# Nanobody changes against an anti-sigma factor antagonist

Target, the anti-sigma factor antagonist from Jatrophihabitans: MSSLSLSARRENGTAVLSLDGELDLATVPALRDTALAELGEPGTATLVLDLARLTFLDSTGIGCWIELRNHAEGAGKELALRAVPAAARRTVTIAGLAPVFGIDAS

Starting nanobody, numbered sequentially along its chain: EVKLVESGGGLVQPGGSLRLSCAASGSIFSFLLMGWYRQTPGKQRDLVADIADSGSTDYGDSVKGRFTISRDNTKNTVYLQMNSLKPEDTAVYYCYGFSRDLTDYWGQGTQVTVSS

The predicted pose of the binder on its target:
């Protein structure tokens, strides 16, 4: 059974949401709901997803990141990814989406 | 309907070898990435190995130098050669495929048990 733990902190117009565990069909709803709530905060200009502890990513997780990026853009806000693990970077690059998230394709 | 079918699992003594195969059926799909994850009860999935359609490979740290992944793109088949097996390699091994239309596919899993 997949699991994902989320923790949030806020600082100077930036919300940082740390992902610990697996991002797939079963865990995407928790990320989406939490991230949208953070993006809805009036003082938040940027939502950063901290991926240092992300252990698994599939196409549904990538789809969620696209949805969140589009939502942030529509609200005049920014979504950024930080500490992208090699496995996630590889999957995003193979999908042809590295430029969308500003990820170095190396 | 696309299906991934694993074979080759089983019981083996420490230091032994196994070769897993995974074949895609039911479609003319090409996969951007195929590979293997493993899982023990109550734990998260660990990457074992994957291989892109380019031939580029990635391995989990605990299996580097002992396991080798390969693929036959003409058959949509991926192979995992597992050498120098240890008790900690005991897990269910799942075949994974990531298709060009950005869809994930999983096999049903095959048990590998390394025990005396």
């Amino acid at each position: 059974m997949s699991s994902l733990s989320l923790s949030a902190r806020r600082e100077n117009g930036t919300a940082v949401l740390s992902l610990d565990g697996e991002l797939d069909l079963a865990t995407v709803p928790a990320l989406r709901d939490t991230a949208l709530a953070e993006l809805g905060e009036p003082g938040t200009a940027t939502l950063v997803l901290d991926l240092a502890r992300l252990t698994f990513l599939d196409s549904t997780g990538i789809g969620c990141w696209i949805e969140l990026r589009n939502h942030a853009e529509g609200a005049g806000k920014e979504l950024a990814l930080r500490a992208v693990p090699a496995a996630a970077r590889r999957t995003v690059t193979i999908a042809g989406l590295a430029p969308v998230f500003g990820i170095d394709a190396s | 309907e696309v299906k991934l079918v694993e074979s080759g699992g089983g019981l083996v003594q420490p230091g032994g070898s196994l070769r897993l195969s995974c074949a895609a059926s039911g479609s003319i799909f090409s996969f951007l990435l195929m590979g293997w994850y493993r899982q023990t009860p109550g734990k998260q999935r660990d990457l074992v190995a994957d291989i892109a359609d380019s031939g580029s490979t990635d391995y989990g740290d605990s299996v580097k130098g002992r396991f080798t992944i390969s693929r036959d793109n003409t058959k949509n088949t991926v192979y995992l050669q597992m050498n120098s097996l240890k008790p900690e390699d005991t897990a269910v091994y799942y075949c994974y495929g990531f298709s060009r239309d950005l869809t994930d596919y999983w096999g049903q899993g095959t048990q590998v048990t390394v025990s005396s």

All structures and binding effects here are computed predictions, not laboratory measurements.

## D58F

The binder's Asp58, in CDR2, rests against target Arg90. Under D58F, the interface is predicted to become stronger, and this mutant becomes the running best. Phe58 keeps that contact and adds the target's helical Ala86 and Ala87, probably because a ring covers their small nonpolar side chains better than a carboxylate can.

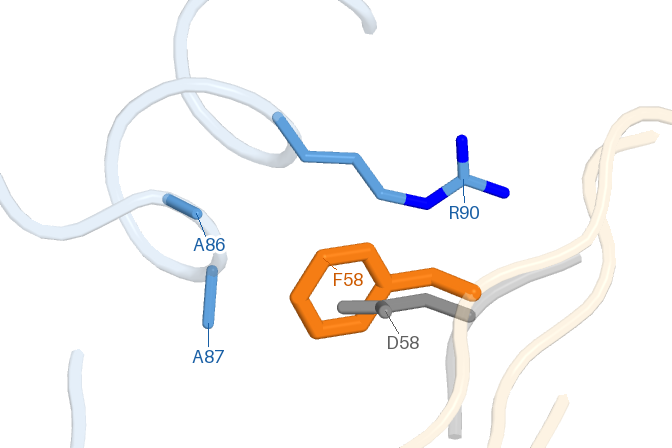
D58F beside target Ala86, Ala87 and Arg90, with the old side chain gray, the new one orange and target residues blue. These views use one predicted model apiece and draw its polar contacts as dashes; some don't hold up in repeat predictions, and the text doesn't count them.

## F58I

Isoleucine replaces the binder's Phe58, which spans target Ala86, Ala87 and Arg90. Of the two designs, the better predicted binder is the running best. Ile58 touches only Arg90, apparently too short to reach the alanines.

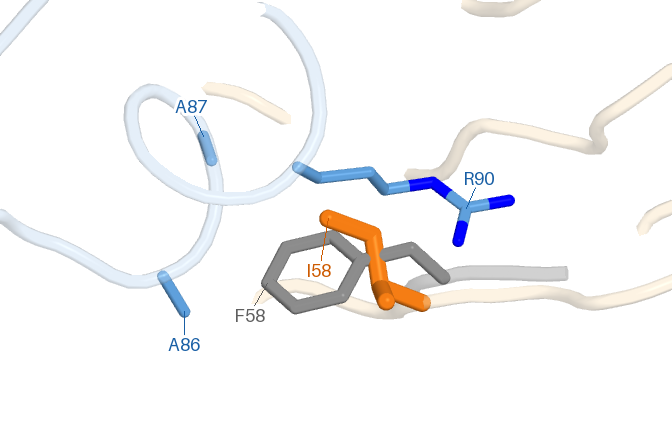
F58I beside target Ala86, Ala87 and Arg90.

## T57E+D104N

The binder's Thr57 grazes target Arg90. Its CDR3 Asp104 hydrogen-bonds to target Ser59, backbone included, close to the like-charged target Asp58. My guess from the prediction is that T57E+D104N greatly weakens binding. No reliable pose emerges, so any relief of charge repulsion seems outweighed, though neither change can be singled out.

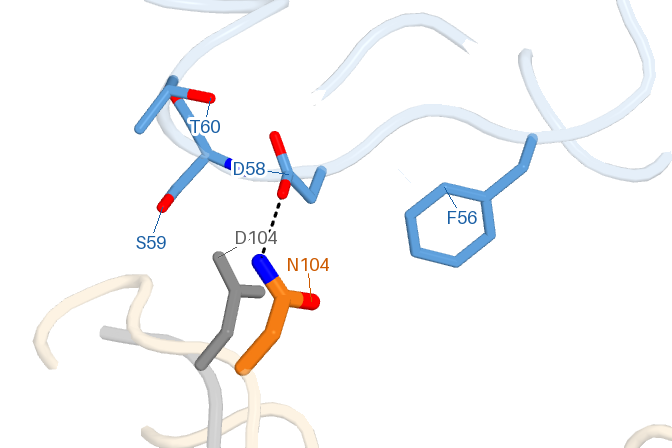
D104N beside target Phe56, Asp58, Ser59 and Thr60.

## F58W+F98R

The binder's Phe58 covers target Ala86, Ala87 and Arg90, while its CDR3 Phe98 meets target Ser59 and Ala95. The entry for F58W+F98R lists its predicted effect on binding as strongly unfavorable. Trp58 loses Ala87, and Arg98 trades Ala95 for a hydrogen bond to target Thr91. Among other shifts, binder Arg45 loses its backbone hydrogen bond to target Glu22. A charge may sit poorly in this largely nonpolar spot.

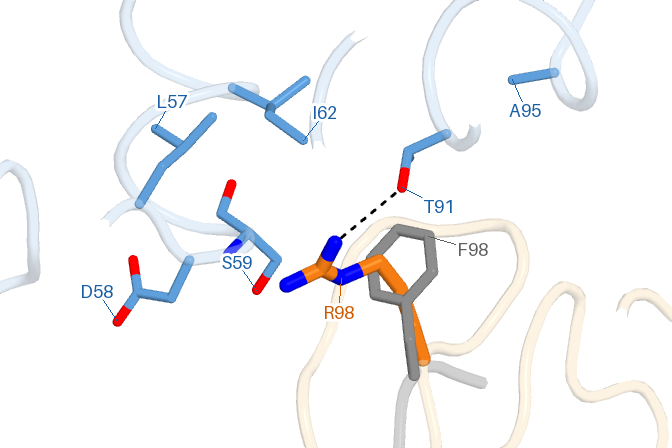
F98R beside target Leu57, Asp58, Ser59, Ile62, Thr91 and Ala95.

## L32Y+Y96R

The binder's CDR1 Leu32 leans on target Ile94, and its CDR3 Tyr96 has no consistent partner. In this mutant, the binder's predicted hold is far weaker. The complex is too uncertain for contacts to explain why.

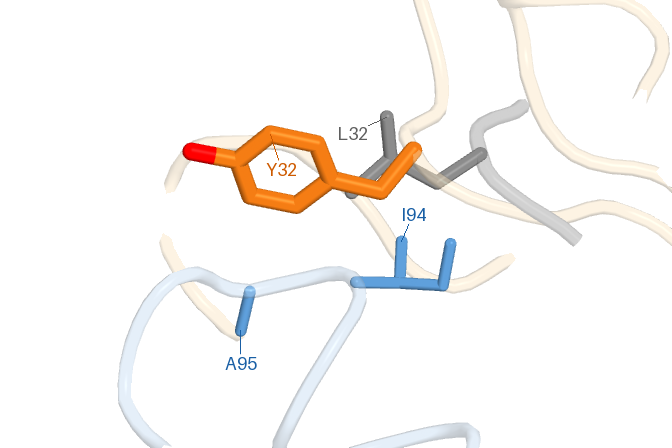
L32Y beside target Ile94 and Ala95.

## L32F

The binder's Leu32, against target Ile94, now changes alone. Under L32F, the interface is expected to become much weaker. Phe32 touches target Ile94 and Ala95, but binder Leu102 loses Ala95, suggesting that the ring crowds CDR3.

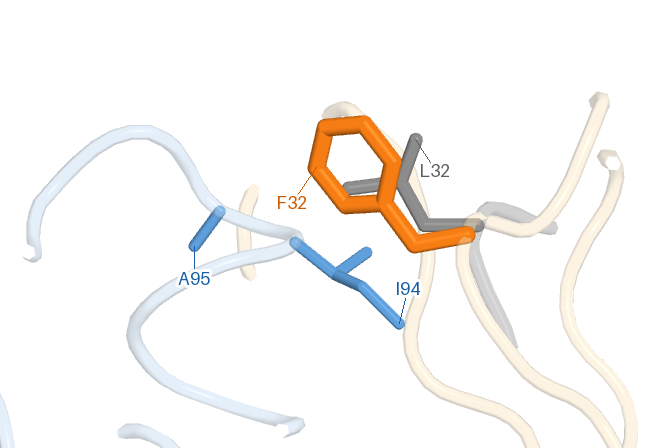
L32F beside target Ile94 and Ala95.

## T57P+F98M

The binder's Thr57 skims target Arg90, and its Phe98 lies against target Ser59 and Ala95. Between the running best and this mutant, the better predicted binder is the mutant, so both changes carry forward with D58F. Pro57 and Met98 keep the same partners, while binder Ala52 gains target Ile94. Proline may stiffen CDR2 and flexible methionine may fit more easily, but their contributions cannot be separated.

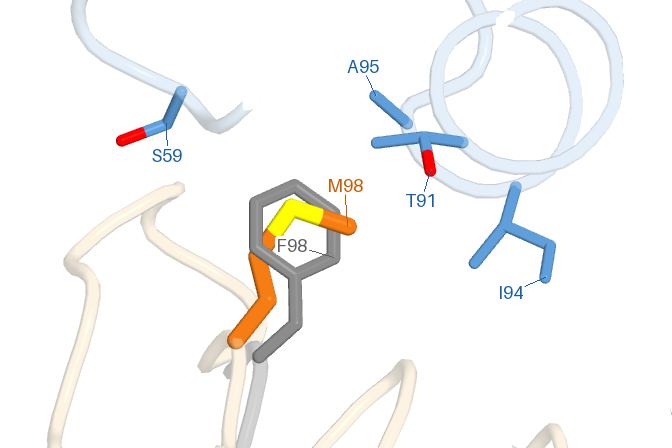
F98M beside target Ser59, Thr91, Ile94 and Ala95.

## D104E

The binder's Asp104 hydrogen-bonds to target Ser59 beside target Asp58. My reading of the prediction is that D104E sharply weakens binding. Glu104 keeps the same interactions, while binder Leu47 gains target Ala87 and binder Ala52 loses target Ile94. The extra length may nudge the binder, but the contacts hardly explain so large a loss.

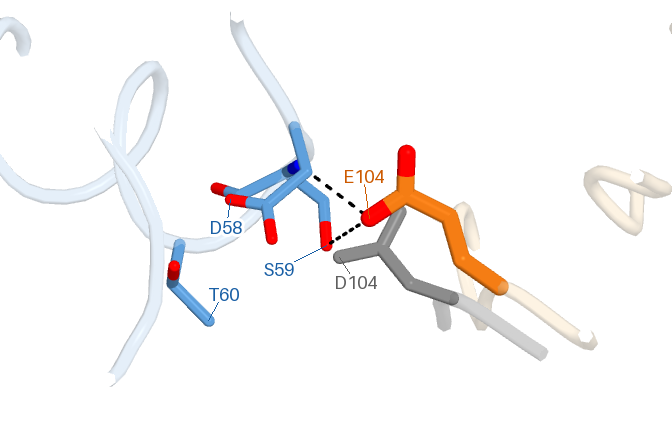
D104E beside target Asp58, Ser59 and Thr60.

## Y96L+L102A

The binder's Tyr96 now brushes target Asp58 and Ser59. Its CDR3 Leu102 makes a backbone hydrogen bond to Ser59 and touches target Ala95. The computed effect of Y96L+L102A on binding is entered as strongly unfavorable. Leu96 has no lasting contact and Ala102 only grazes Ser59, so shortening residue 102 plausibly loosens the loop.

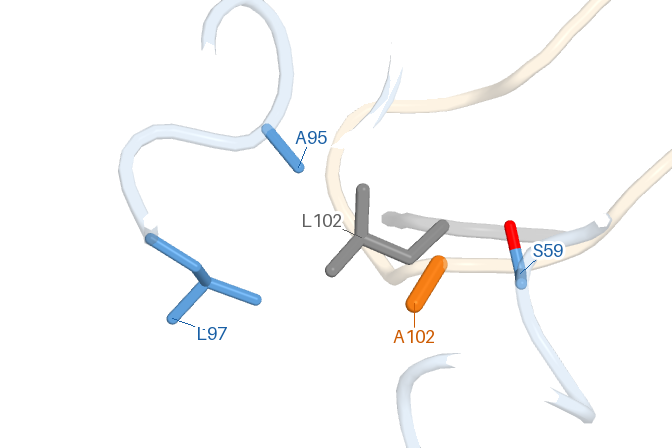
L102A beside target Ser59, Ala95 and Leu97.

## M98L+D104P

The binder's Met98 meets target Ser59 and Ala95, and its Asp104 hydrogen-bonds to Ser59. In this mutant, the modelled hold on the target is much weaker. There is no trustworthy pose. Proline cannot reproduce aspartate's hydrogen bonding, a possible cause, though Leu98 may contribute.

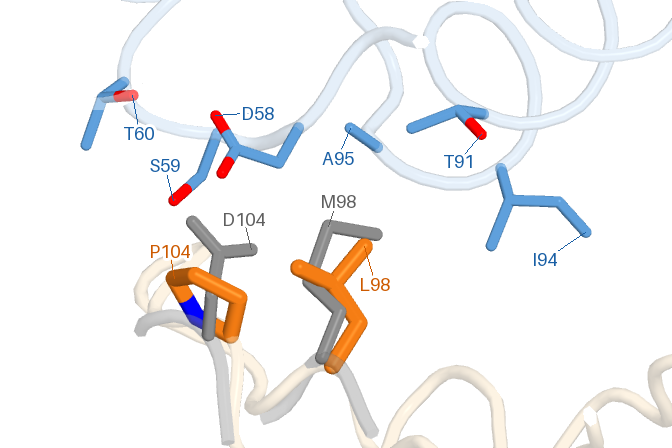
M98L+D104P beside target Asp58, Ser59, Thr60, Thr91, Ile94 and Ala95.

## D50S+S56T

Both binder residues engage target Arg90 from CDR2, Asp50 by a salt bridge and Ser56 by hydrogen bonds. Under D50S+S56T, the interface is predicted to become far weaker. The binder's placement is uncertain, perhaps because the arginine loses its countercharge.

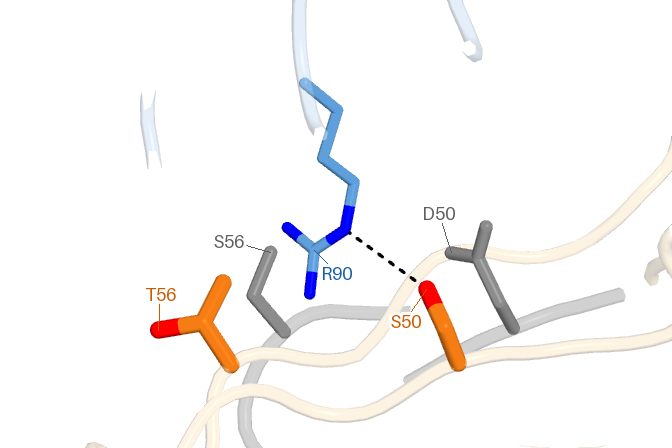
D50S+S56T beside target Arg90.

## L32D+L102D

The binder's Leu32 now only brushes target Ile94 and Ala95, while its Leu102 engages target Ser59 and Ala95. Of the two designs, the running best is by far the better predicted binder. The mutant finds no convincing pose. Carboxylates are probably costly to bury against this nonpolar patch.

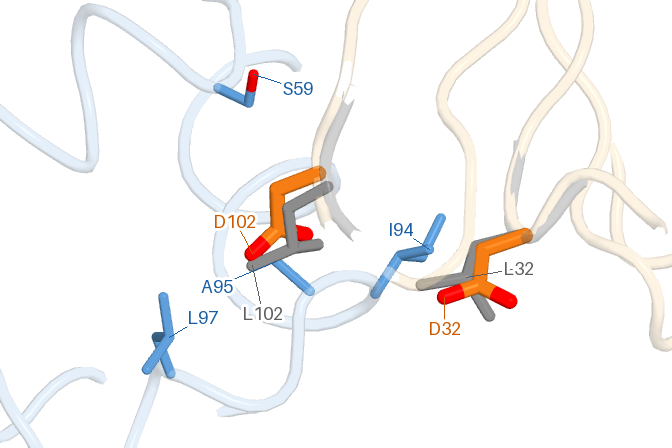
L32D+L102D laid onto the earlier design's pose, beside target Ser59, Ile94, Ala95 and Leu97.

## L33I+Y96S

The binder's CDR1 Leu33 rests on target Ile94, and its Tyr96 skims target Asp58 and Ser59. My guess from the modelling is that L33I+Y96S leaves binding about unchanged, and the running best stays. Ile33 keeps Ile94, Ser96 lacks a steady partner, and binder Met98 loses target Ala95. A similar aliphatic residue seems acceptable at 33, and the ring at 96 looks dispensable.

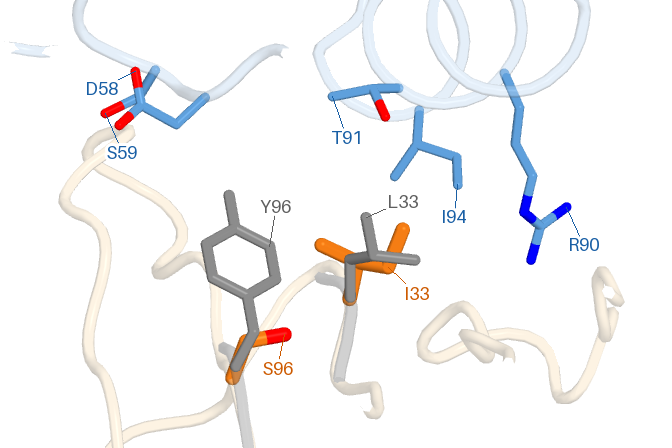
L33I+Y96S beside target Asp58, Ser59, Arg90, Thr91 and Ile94.

## F58W

Tryptophan, alone this time, replaces the binder's Phe58 over target Ala86, Ala87 and Arg90. The entry for F58W lists its predicted effect on binding as unfavorable. Trp58 retains only Arg90, as aspartate and isoleucine do, so phenylalanine's advantage appears to be shape rather than sheer size.

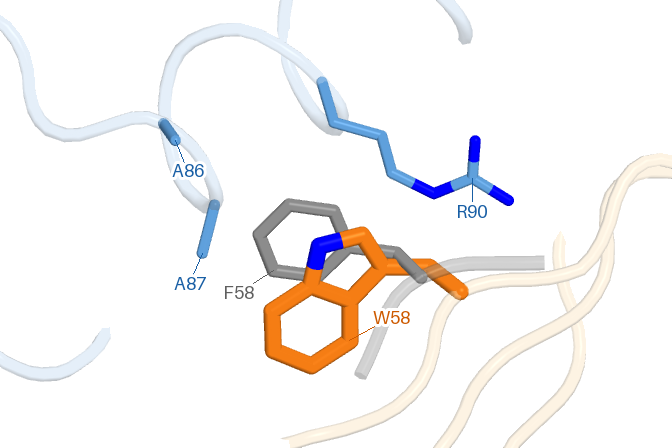
F58W beside target Ala86, Ala87 and Arg90.

## A52L+D104P

The binder's CDR2 Ala52 touches target Ile94, and its Asp104 hydrogen-bonds to target Ser59. In this mutant, the predicted hold is far weaker. The binder sits differently, with Leu52 on target Ile66 and Glu67, and Pro104 on target Ile94 and Ala95. Added bulk, lost hydrogen bonds or both may unseat it.

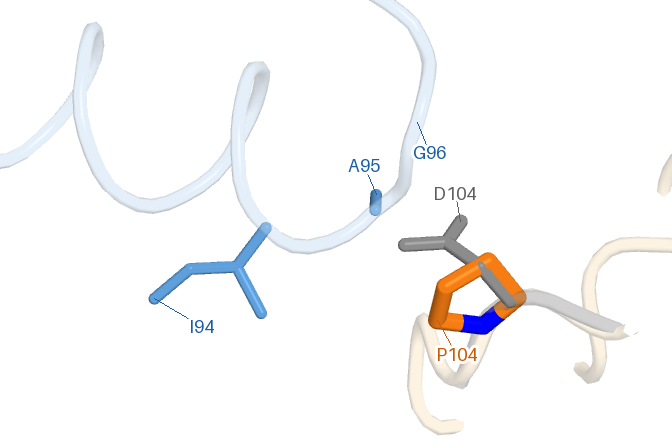
D104P with the old binder laid onto the new pose, beside target Ile94, Ala95 and Gly96.

## L102V+D104R

The binder's Leu102 and Asp104 both hydrogen-bond to target Ser59, and touch target Ala95 and Asp58 respectively. Under L102V+D104R, the interface is expected to become much weaker. No dependable pose results. Offering target Asp58 an opposite charge apparently cannot compensate for altering both residues.

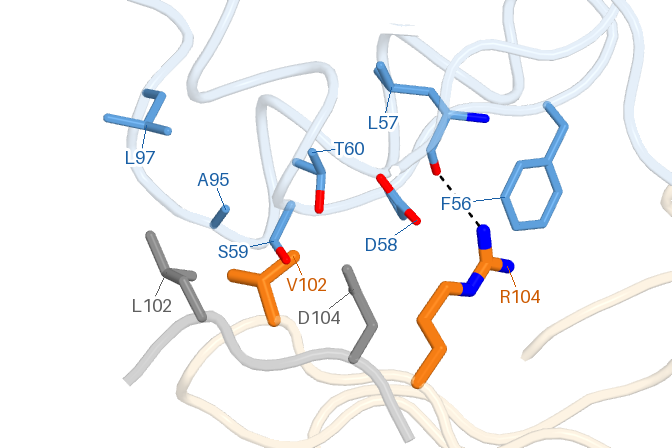
L102V+D104R beside target Phe56, Leu57, Asp58, Ser59, Thr60, Ala95 and Leu97.

## L33Y

Tyrosine replaces the binder's Leu33, which lies against target Ile94. Of the two designs, the better predicted binder is the running best, by a wide margin. The pose changes, putting Tyr33 on target Val16, perhaps because the ring does not fit where leucine and isoleucine do.

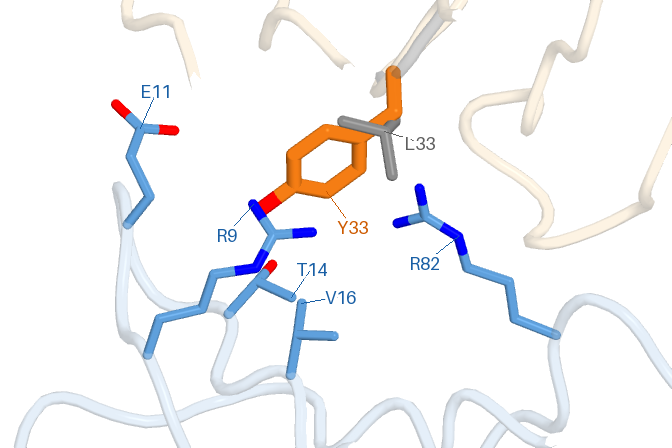
L33Y with the old binder laid onto the new pose, beside target Arg9, Glu11, Thr14, Val16 and Arg82.

## The resulting design

The overall best is T57P+D58F+F98M, predicted to bind far better than the start, with moderate confidence in its modelled interface.

Final sequence: EVKLVESGGGLVQPGGSLRLSCAASGSIFSFLLMGWYRQTPGKQRDLVADIADSGSPFYGDSVKGRFTISRDNTKNTVYLQMNSLKPEDTAVYYCYGMSRDLTDYWGQGTQVTVSS

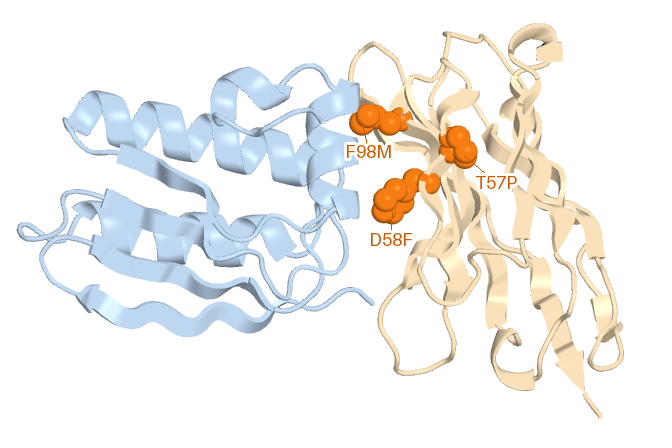
The whole final complex, target pale blue and binder pale orange, with the side chains of T57P+D58F+F98M as orange spheres.

## What this target wants

Around target Ala86, Ala87 and Arg90, the predictions favor phenylalanine at binder position 58 over aspartate, isoleucine or tryptophan. They also favor keeping the binder's Asp50 and Ser56 as polar partners for the arginine.

Near target Ile94 and Ala95, they favor modest nonpolar binder side chains: Leu32, leucine or isoleucine at 33, Ala52, Met98 and Leu102. Met98 is supported only together with Pro57.

At target Ser59, they favor the binder's short, hydrogen-bonding Asp104 despite the nearby like charge. Every mutant replacing it fares far worse, although only glutamate is tested alone.

The binder's framework supplies further contacts, untested by any change: Tyr37, Arg45 and Trp106 surround target Phe56, Arg45 forms salt bridges with target Glu22 and Asp24, and Gln44 hydrogen-bonds to target Ser3 and Thr55.

In the binder, the predictions argue against aromatic rings at 32 and 33 and, from paired changes only, against arginine at 98 and shorter or charged residues at 102.